# Reading the interface of a nanobody designed against a bacterial aldolase

The target was a bacterial aldolase, or possibly one domain of it: MTGFKGSYSGKTLANRGKGEERRFEMEQEIRFKAESRRSRMLGRWLAGKFKMSADEAEAYEMQVLHADLHRPGAEDVIDKVMHDIKARHAKITEKEVRKELEHLYAVAYEQITNENKKKKA

The starting binder was this nanobody: EVQLVESGGGTVQPGGSLRLSCEVSGTNSKILAYGWDRQAPGKQRELVATILSGTGTFYADSVKGRFAISRDKDKNTVYLEMNNLKPEDTAVYYCDVLAYNRKGRYIFASWGQGTQVTVSS

Structure prediction before any mutation:
């Protein structure tokens, strides 16, 4: 997954041995997967708070995911969801959103790490 | 690689209409969603509209009821019909997709060069 504008592809691999290149690629893969899963989970959590229909919730999840894929980190996602929270007059603070994101990232990261251990077994 | 080419931007007066088009090519990837986002000078990129490859649409609250996203599945083209345009709609509009990578393991975003929309009195 390239995940954002201005891909890093190839840049970090130029001067490394194959073992280190592969480990670095795996770490970036885990990170992108965890961020993607976290963003979909956040979208689902908010769609429930917003009482969205099933179709609306699915499209909303994709919008939250899309915001996260613009660049590394969570700031684009936070900006998007805080805008949506304000527009809907929901009583959810930025502090609550950041706390939920931290929780969801940890859950997603562990899930993906466990999936990778099963592949290597 | 997915390639996206936007067209249809221009200058209109408030209350005017424009139709943006985006031709999507190079589609070895499975596309999950198509969208439009925009970026005004000095502002962060805003997701404006999303259409799922299956069914479902979502609009930012700022454009709901004024903008309509649609697709031509046969031509792999996505459109944004913009009506009742306002000065705050002035921005570069980017077509985007969410897709699985070639190996089918990650979701990534890709977007085009953008097309300028200017709404001025």
């Amino acid at each position: 997954m390239t995940g954002f504008k201005g891909s890093y592809s190839g840049k970090t691999l130029a001067n490394r041995g194959k073992g280190e290149e592969r480990r670095f690629e795996m770490e970036q893969e885990i990170r992108f997967k965890a961020e993607s899963r976290r963003s979909r989970m956040l979208g689902r959590w908010l769609a429930g708070k917003f009482k969205m229909s099933a179709d609306e919730a699915e499209a909303y999840e994709m919008q939250v995911l899309h915001a996260d894929l613009h660049r590394p980190g969570a700031e684009d996602v936070i900006d998007k969801v805080m805008h949506d929270i304000k527009a809907r007059h929901a009583k959810i603070t930025e502090k609550e959103v950041r706390k939920e994101l931290e929780h969801l990232y940890a859950v997603a990261y562990e899930q993906i790490t466990n999936e990778n251990k099963k592949k290597k077994a | 690689e997915v390639q996206l080419v936007e067209s249809g931007g221009g200058t209109v007066q408030p209350g005017g209409s424009l139709r943006l088009s985006c031709e999507v090519s190079g589609t070895n990837s499975k596309i999950l969603a198509y969208g439009w986002d925009r970026q005004a000078p000095g502002k962060q990129r805003e997701l404006v509209a999303t259409i799922l490859s299956g069914t479902g649409t979502f609009y930012a609250d700022s454009v709901k009821g004024r903008f309509a996203i649609s697709r031509d599945k046969d031509k792999n083209t996505v459109y944004l019909e913009m009506n009742n345009l306002k000065p705050e709609d002035t921005a570069v509009y980017y077509c985007d997709v969410l897709a699985y990578n070639r190996k089918g393991r990650y979701i990534f975003a890709s977007w085009g060069q953008g097309t300028q929309v200017t709404v001025s009195s």

The site was mostly helical. One target stretch ran from E29 to R40, and another, from D55 to H70, mixed hydrophobic M62, L65 and L69 with polar Q63 and H66. The N-terminal loop, R71, E115 and K119 completed the surface. Numbering is sequential along each chain and follows no antibody scheme.

All structures and outcomes were computed rather than measured, with each effect resting on how a structure prediction model rated the interface. Each step was compared with the baseline, the best design up to that point.

## 1. D96I and I107T

Together, D96I and I107T in CDR3 reduced predicted binding. One removed a negative charge, and the other made a hydrophobic position smaller and more polar. Neither design could be placed reliably on the target, so contacts offered no explanation, and the starting sequence remained the baseline.

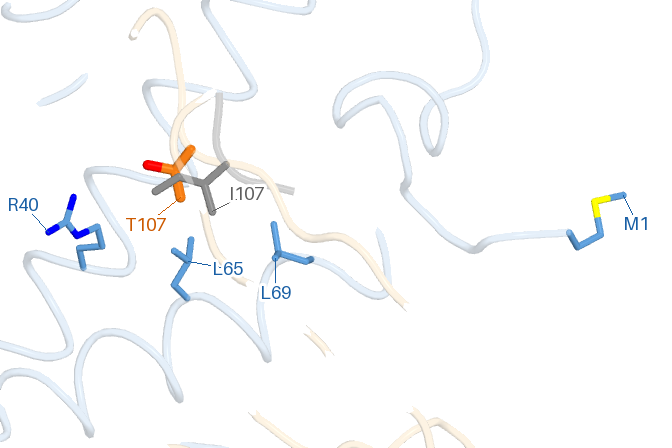
I107T is shown with the old side chain in gray, the new one in orange, and target M1, R40, L65 and L69 in blue. Here and below, any dashes link polar atoms that lie close in one sampled model; the text follows the consensus of the predictions, so the two can differ.

## 2. A109P

Predicted binding was also reduced by A109P in CDR3, which was dropped. Proline restricts the backbone and removes its amide hydrogen, but without a dependable pose, either effect was only a possible cause.

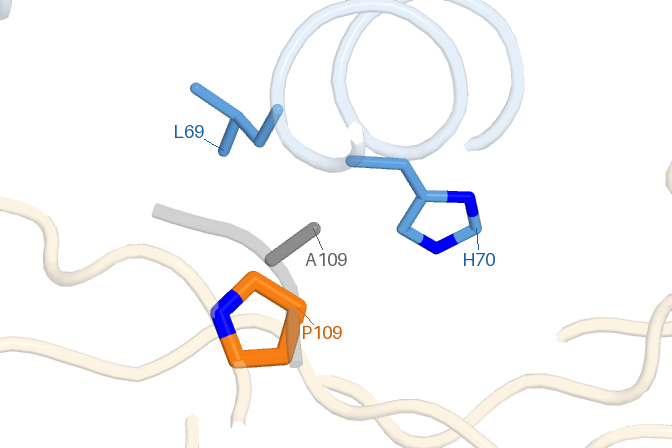
A109P appears beside target L69 and H70, with the old binder laid onto the new pose.

## 3. L98V

L98V, which shortened a hydrophobic CDR3 side chain, reduced predicted binding. The binder's placement was still too uncertain to show why, and leucine stayed.

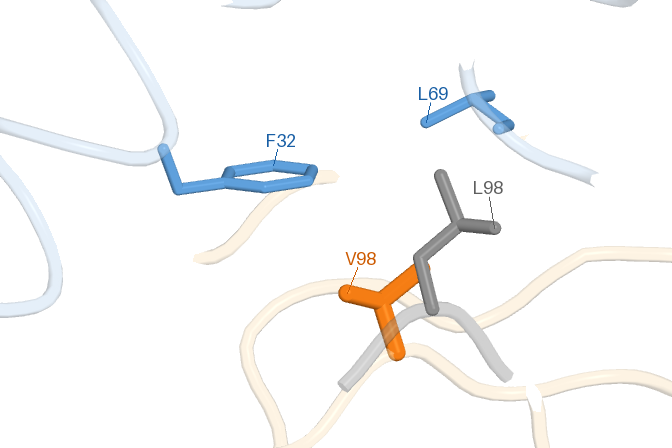
L98V is shown near target F32 and L69, with the old binder superimposed on the new pose.

## 4. A99L

With A99L in CDR3, predicted binding improved, and the variant became the baseline. The complex now had a credible pose, although binder L99 made no consistent contact with the target. The larger side chain may have helped shape the loop, but the contacts did not explain the gain.

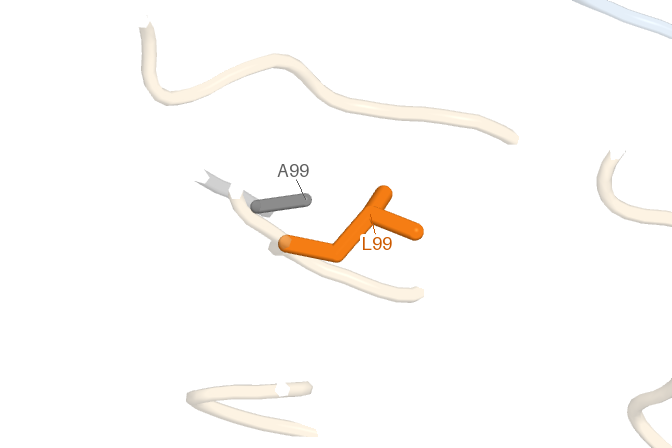
A99L is shown with no target residue close enough to be drawn.

## 5. G56F

The CDR2 replacement G56F greatly reduced predicted binding and was discarded. Glycine had only grazed target D55 and A59, and with phenylalanine the binder no longer had a reliable placement. The ring may have lacked room, or the loop may have needed glycine's backbone freedom.

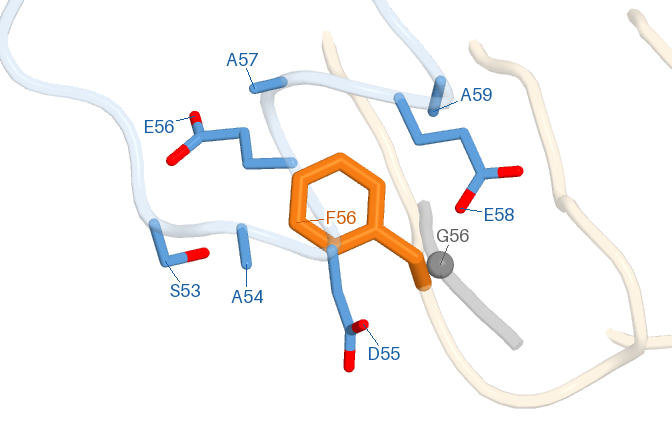
G56F is laid onto the earlier design's pose beside target residues S53 through A59.

## 6. I107S and F108Q

Combining I107S and F108Q in CDR3 sharply reduced predicted binding. Binder I107 had rested against target L65, while binder F108 had brushed target L69. With both made polar, the pose became uncertain. Lost hydrophobic packing was a plausible cause, though the two effects could not be separated. Neither replacement was kept.

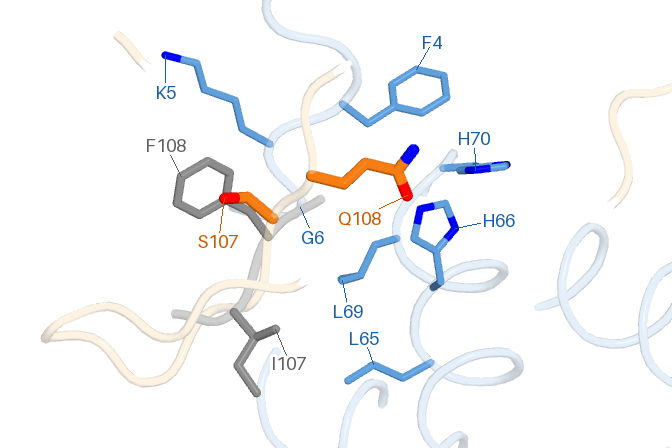
I107S and F108Q are overlaid on the earlier design's pose among target F4, K5, G6, L65, H66, L69 and H70.

## 7. F108H

Predicted binding was greatly reduced by F108H alone. Histidine kept a ring but made it smaller and more polar, and no trustworthy pose remained. Because phenylalanine had touched target L69 only lightly, it may have mattered more as a hydrophobic support for CDR3. It stayed in the baseline.

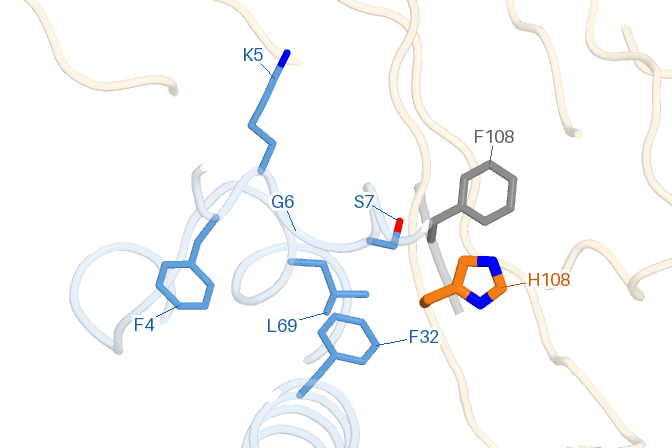
F108H is shown with target F4, K5, G6, S7, F32 and L69.

## 8. G104R and A109G

The CDR3 pair G104R and A109G reduced predicted binding and was set aside. Binder G104 had lacked a consistent partner, whereas binder A109 had packed against target L69. The variant could not be positioned with confidence. Losing alanine's methyl group may have weakened packing or loosened the loop, but this step isolated neither replacement.

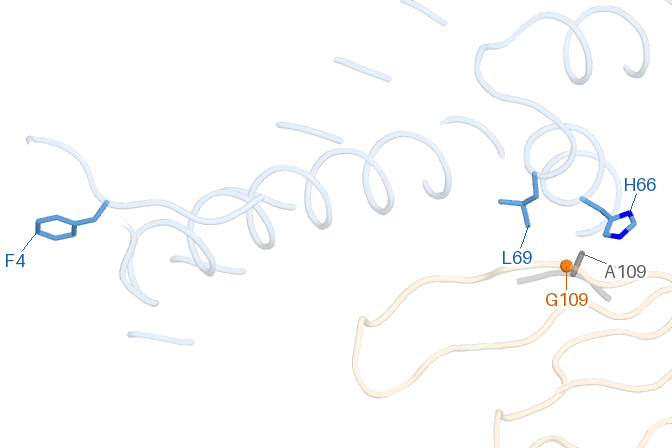
A109G is shown beside target F4, H66 and L69.

## 9. T50Q

T50Q in CDR2 improved predicted binding and was carried forward. Threonine had packed against and hydrogen-bonded to target Q63. The longer glutamine instead lay against target M62 and hydrogen-bonded to its backbone.

The pose also shifted. Binder L32 met target M62, and binder framework residue D37 gained packing and a hydrogen bond with target H66. Meanwhile, binder L47 left target K80, and binder F58 left target M52 and A59. The benefit may therefore have come from reseating the nanobody as much as from glutamine's own contacts.

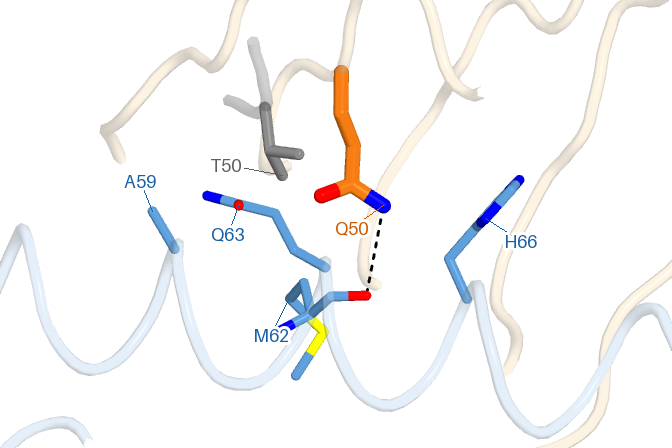
T50Q is shown with target A59, M62, Q63 and H66.

## 10. L52T and G104R

Predicted binding improved when L52T in CDR2 accompanied G104R in CDR3, and both entered the baseline. Threonine kept leucine's contacts with target A59 and M62 but gave up the one with acidic E58. Binder G104 had by now been skimming target K33 and K119. Its replacement, the long, positive arginine, formed a salt bridge with target E29 and a backbone hydrogen bond with K33.

Elsewhere, binder Q50 gained a hydrogen bond to the backbone of target Q63, and binder L98 settled against target L65 and H66. Binder L32 and D37 lost their packing with target M62 and H66, respectively, and binder I107 lost a backbone hydrogen bond with target S36.

The salt bridge was an attractive explanation, but G104R was never tested alone. In step 8 it had a different partner, a different baseline and the opposite outcome.

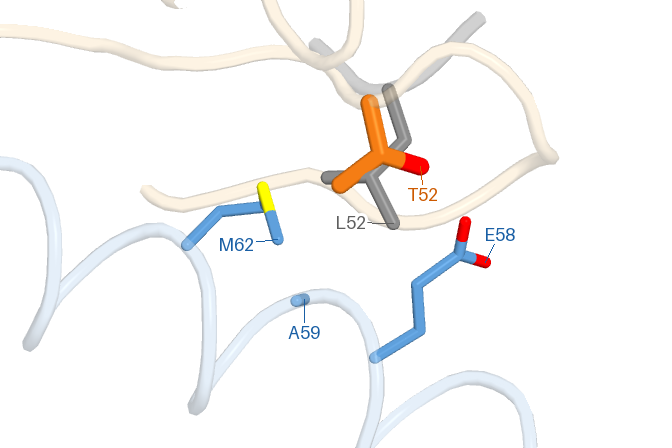
L52T is shown beside target E58, A59 and M62.

## 11. A33F

In CDR1, A33F strongly reduced predicted binding, so alanine was retained. Its methyl group had sat against target M62, whereas the variant had no reliable pose. The space was probably too tight for a phenyl ring.

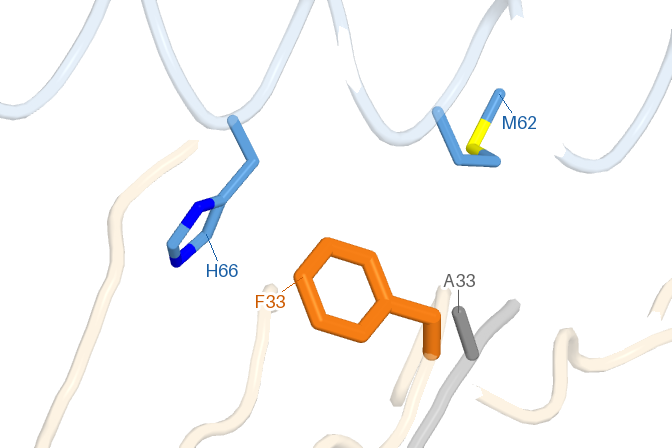
A33F is shown near target M62 and H66.

## 12. I107W

The CDR3 replacement I107W improved predicted binding and gave a new baseline. Tryptophan preserved isoleucine's contact with target L65 and also reached S36, R37 and R40. A broad indole ring can lie against both leucine and arginine side chains, which probably suited this patch.

Binder Q50 lost its hydrogen bond to the backbone of target M62. However, binder R105 was no longer close to target K119, which may have eased repulsion between their positive charges.

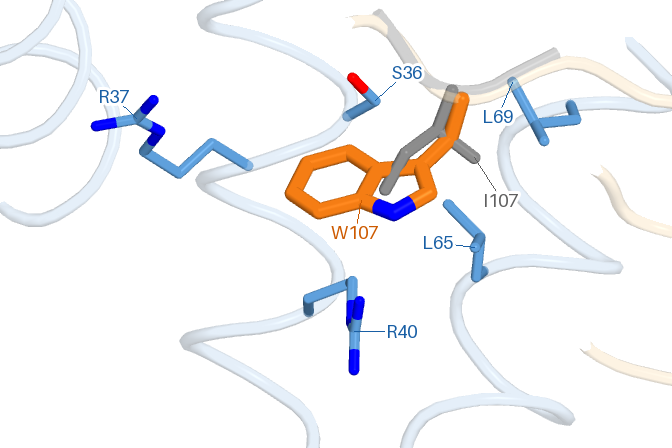
I107W is shown among target S36, R37, R40, L65 and L69.

## 13. F58Q

Predicted binding was reduced by F58Q in CDR2, and the baseline stood. Both side chains packed against target Q63, but the flat ring may have provided the better surface. Binder R105 also returned to the neighborhood of target K119, a possible electrostatic cost.

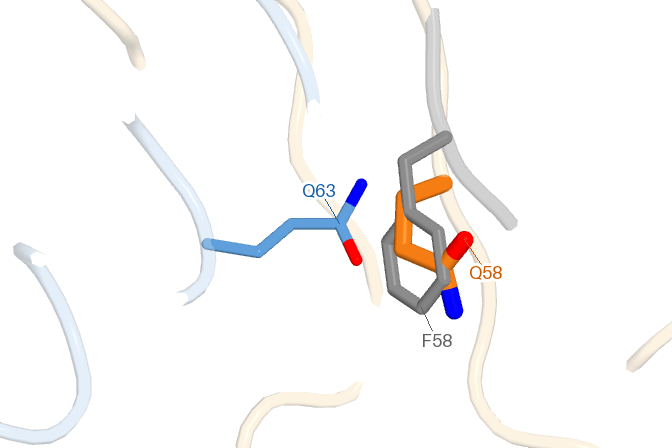
F58Q is shown beside target Q63.

## 14. Q50F

Q50F in CDR2 greatly reduced predicted binding and was not kept. Glutamine had packed against target M62, and phenylalanine extended that contact to Q63 and H66. Yet binder A33 and D96 lost their packing with target M62 and H70, respectively, and binder D37 lost its hydrogen bond to target H66. The ring appeared to gain its contacts at the expense of the surrounding fit.

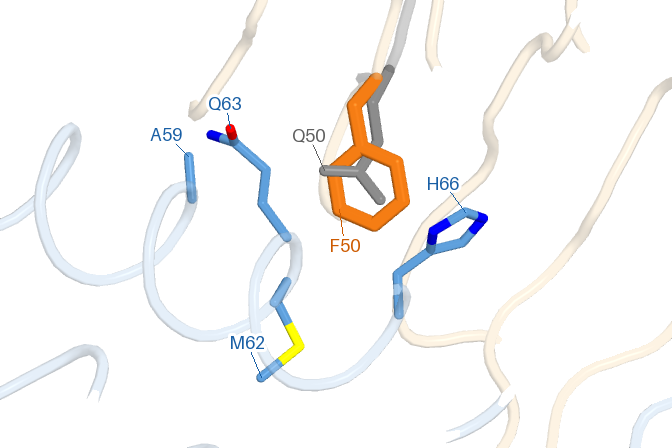
Q50F is shown with target A59, M62, Q63 and H66.

## 15. L98H

With L98H in CDR3, predicted binding was sharply reduced, and leucine remained. It had packed across target M62, L65 and H66, whereas histidine engaged only H66, through packing and a hydrogen bond. Binder D96 lost its own hydrogen bond to that residue, binder W107 left target S36, and binder R105 approached target K119. The new polar bond apparently could not offset these changes.

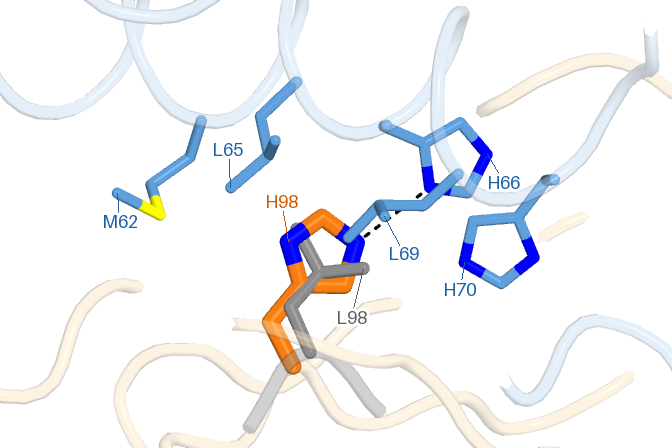
L98H is shown among target M62, L65, H66, L69 and H70.

## The resulting design

The best design came from step 12 and carried T50Q, L52T, A99L, G104R and I107W. Its interface was confidently modelled, and predicted binding was greatly improved over the start.

Its sequence was: EVQLVESGGGTVQPGGSLRLSCEVSGTNSKILAYGWDRQAPGKQRELVAQITSGTGTFYADSVKGRFAISRDKDKNTVYLEMNNLKPEDTAVYYCDVLLYNRKRRYWFASWGQGTQVTVSS

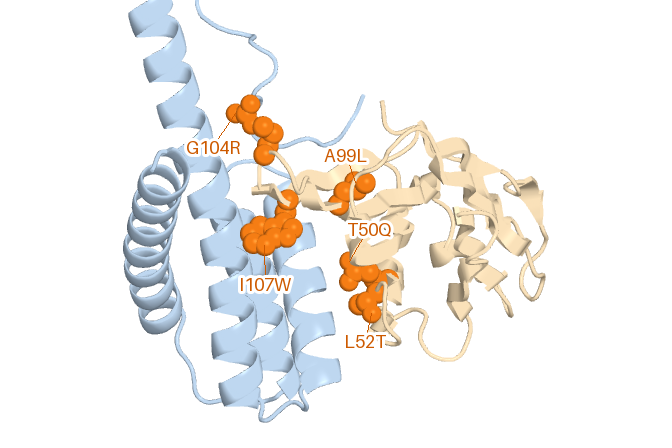
The whole final complex is shown with the target in pale blue, the binder in pale orange, and side chains that differ from the start as orange spheres.

## What this target wants from a binder

The predictions favored hydrophobic packing along target M62, L65 and L69, supplied by leucine at binder position 98 and small alanines at 33 and 109. Aromatic binder residues surrounded this core. W107 spanned target S36, R37, R40 and L65, while F58 covered target Q63. Binder Y106 met target F4, F32 and K33, and binder W111 met target T2, G3 and H70, although neither was varied.

Among polar groups, the favored design had binder D37 and D96 hydrogen-bonding to target H66, and binder Q50 beside target M62. Binder T52 and R104, the latter paired with target E29, were supported only in combination.

The predictions disfavored bulky rings at binder positions 33, 50 and 56, and more polar side chains at 58, 98 and 108. Valine at 98 and proline at 109 also fared worse, though before any pose was dependable. They favored keeping binder G56, L99 and F108, so a residue with little direct contact was not necessarily free to change.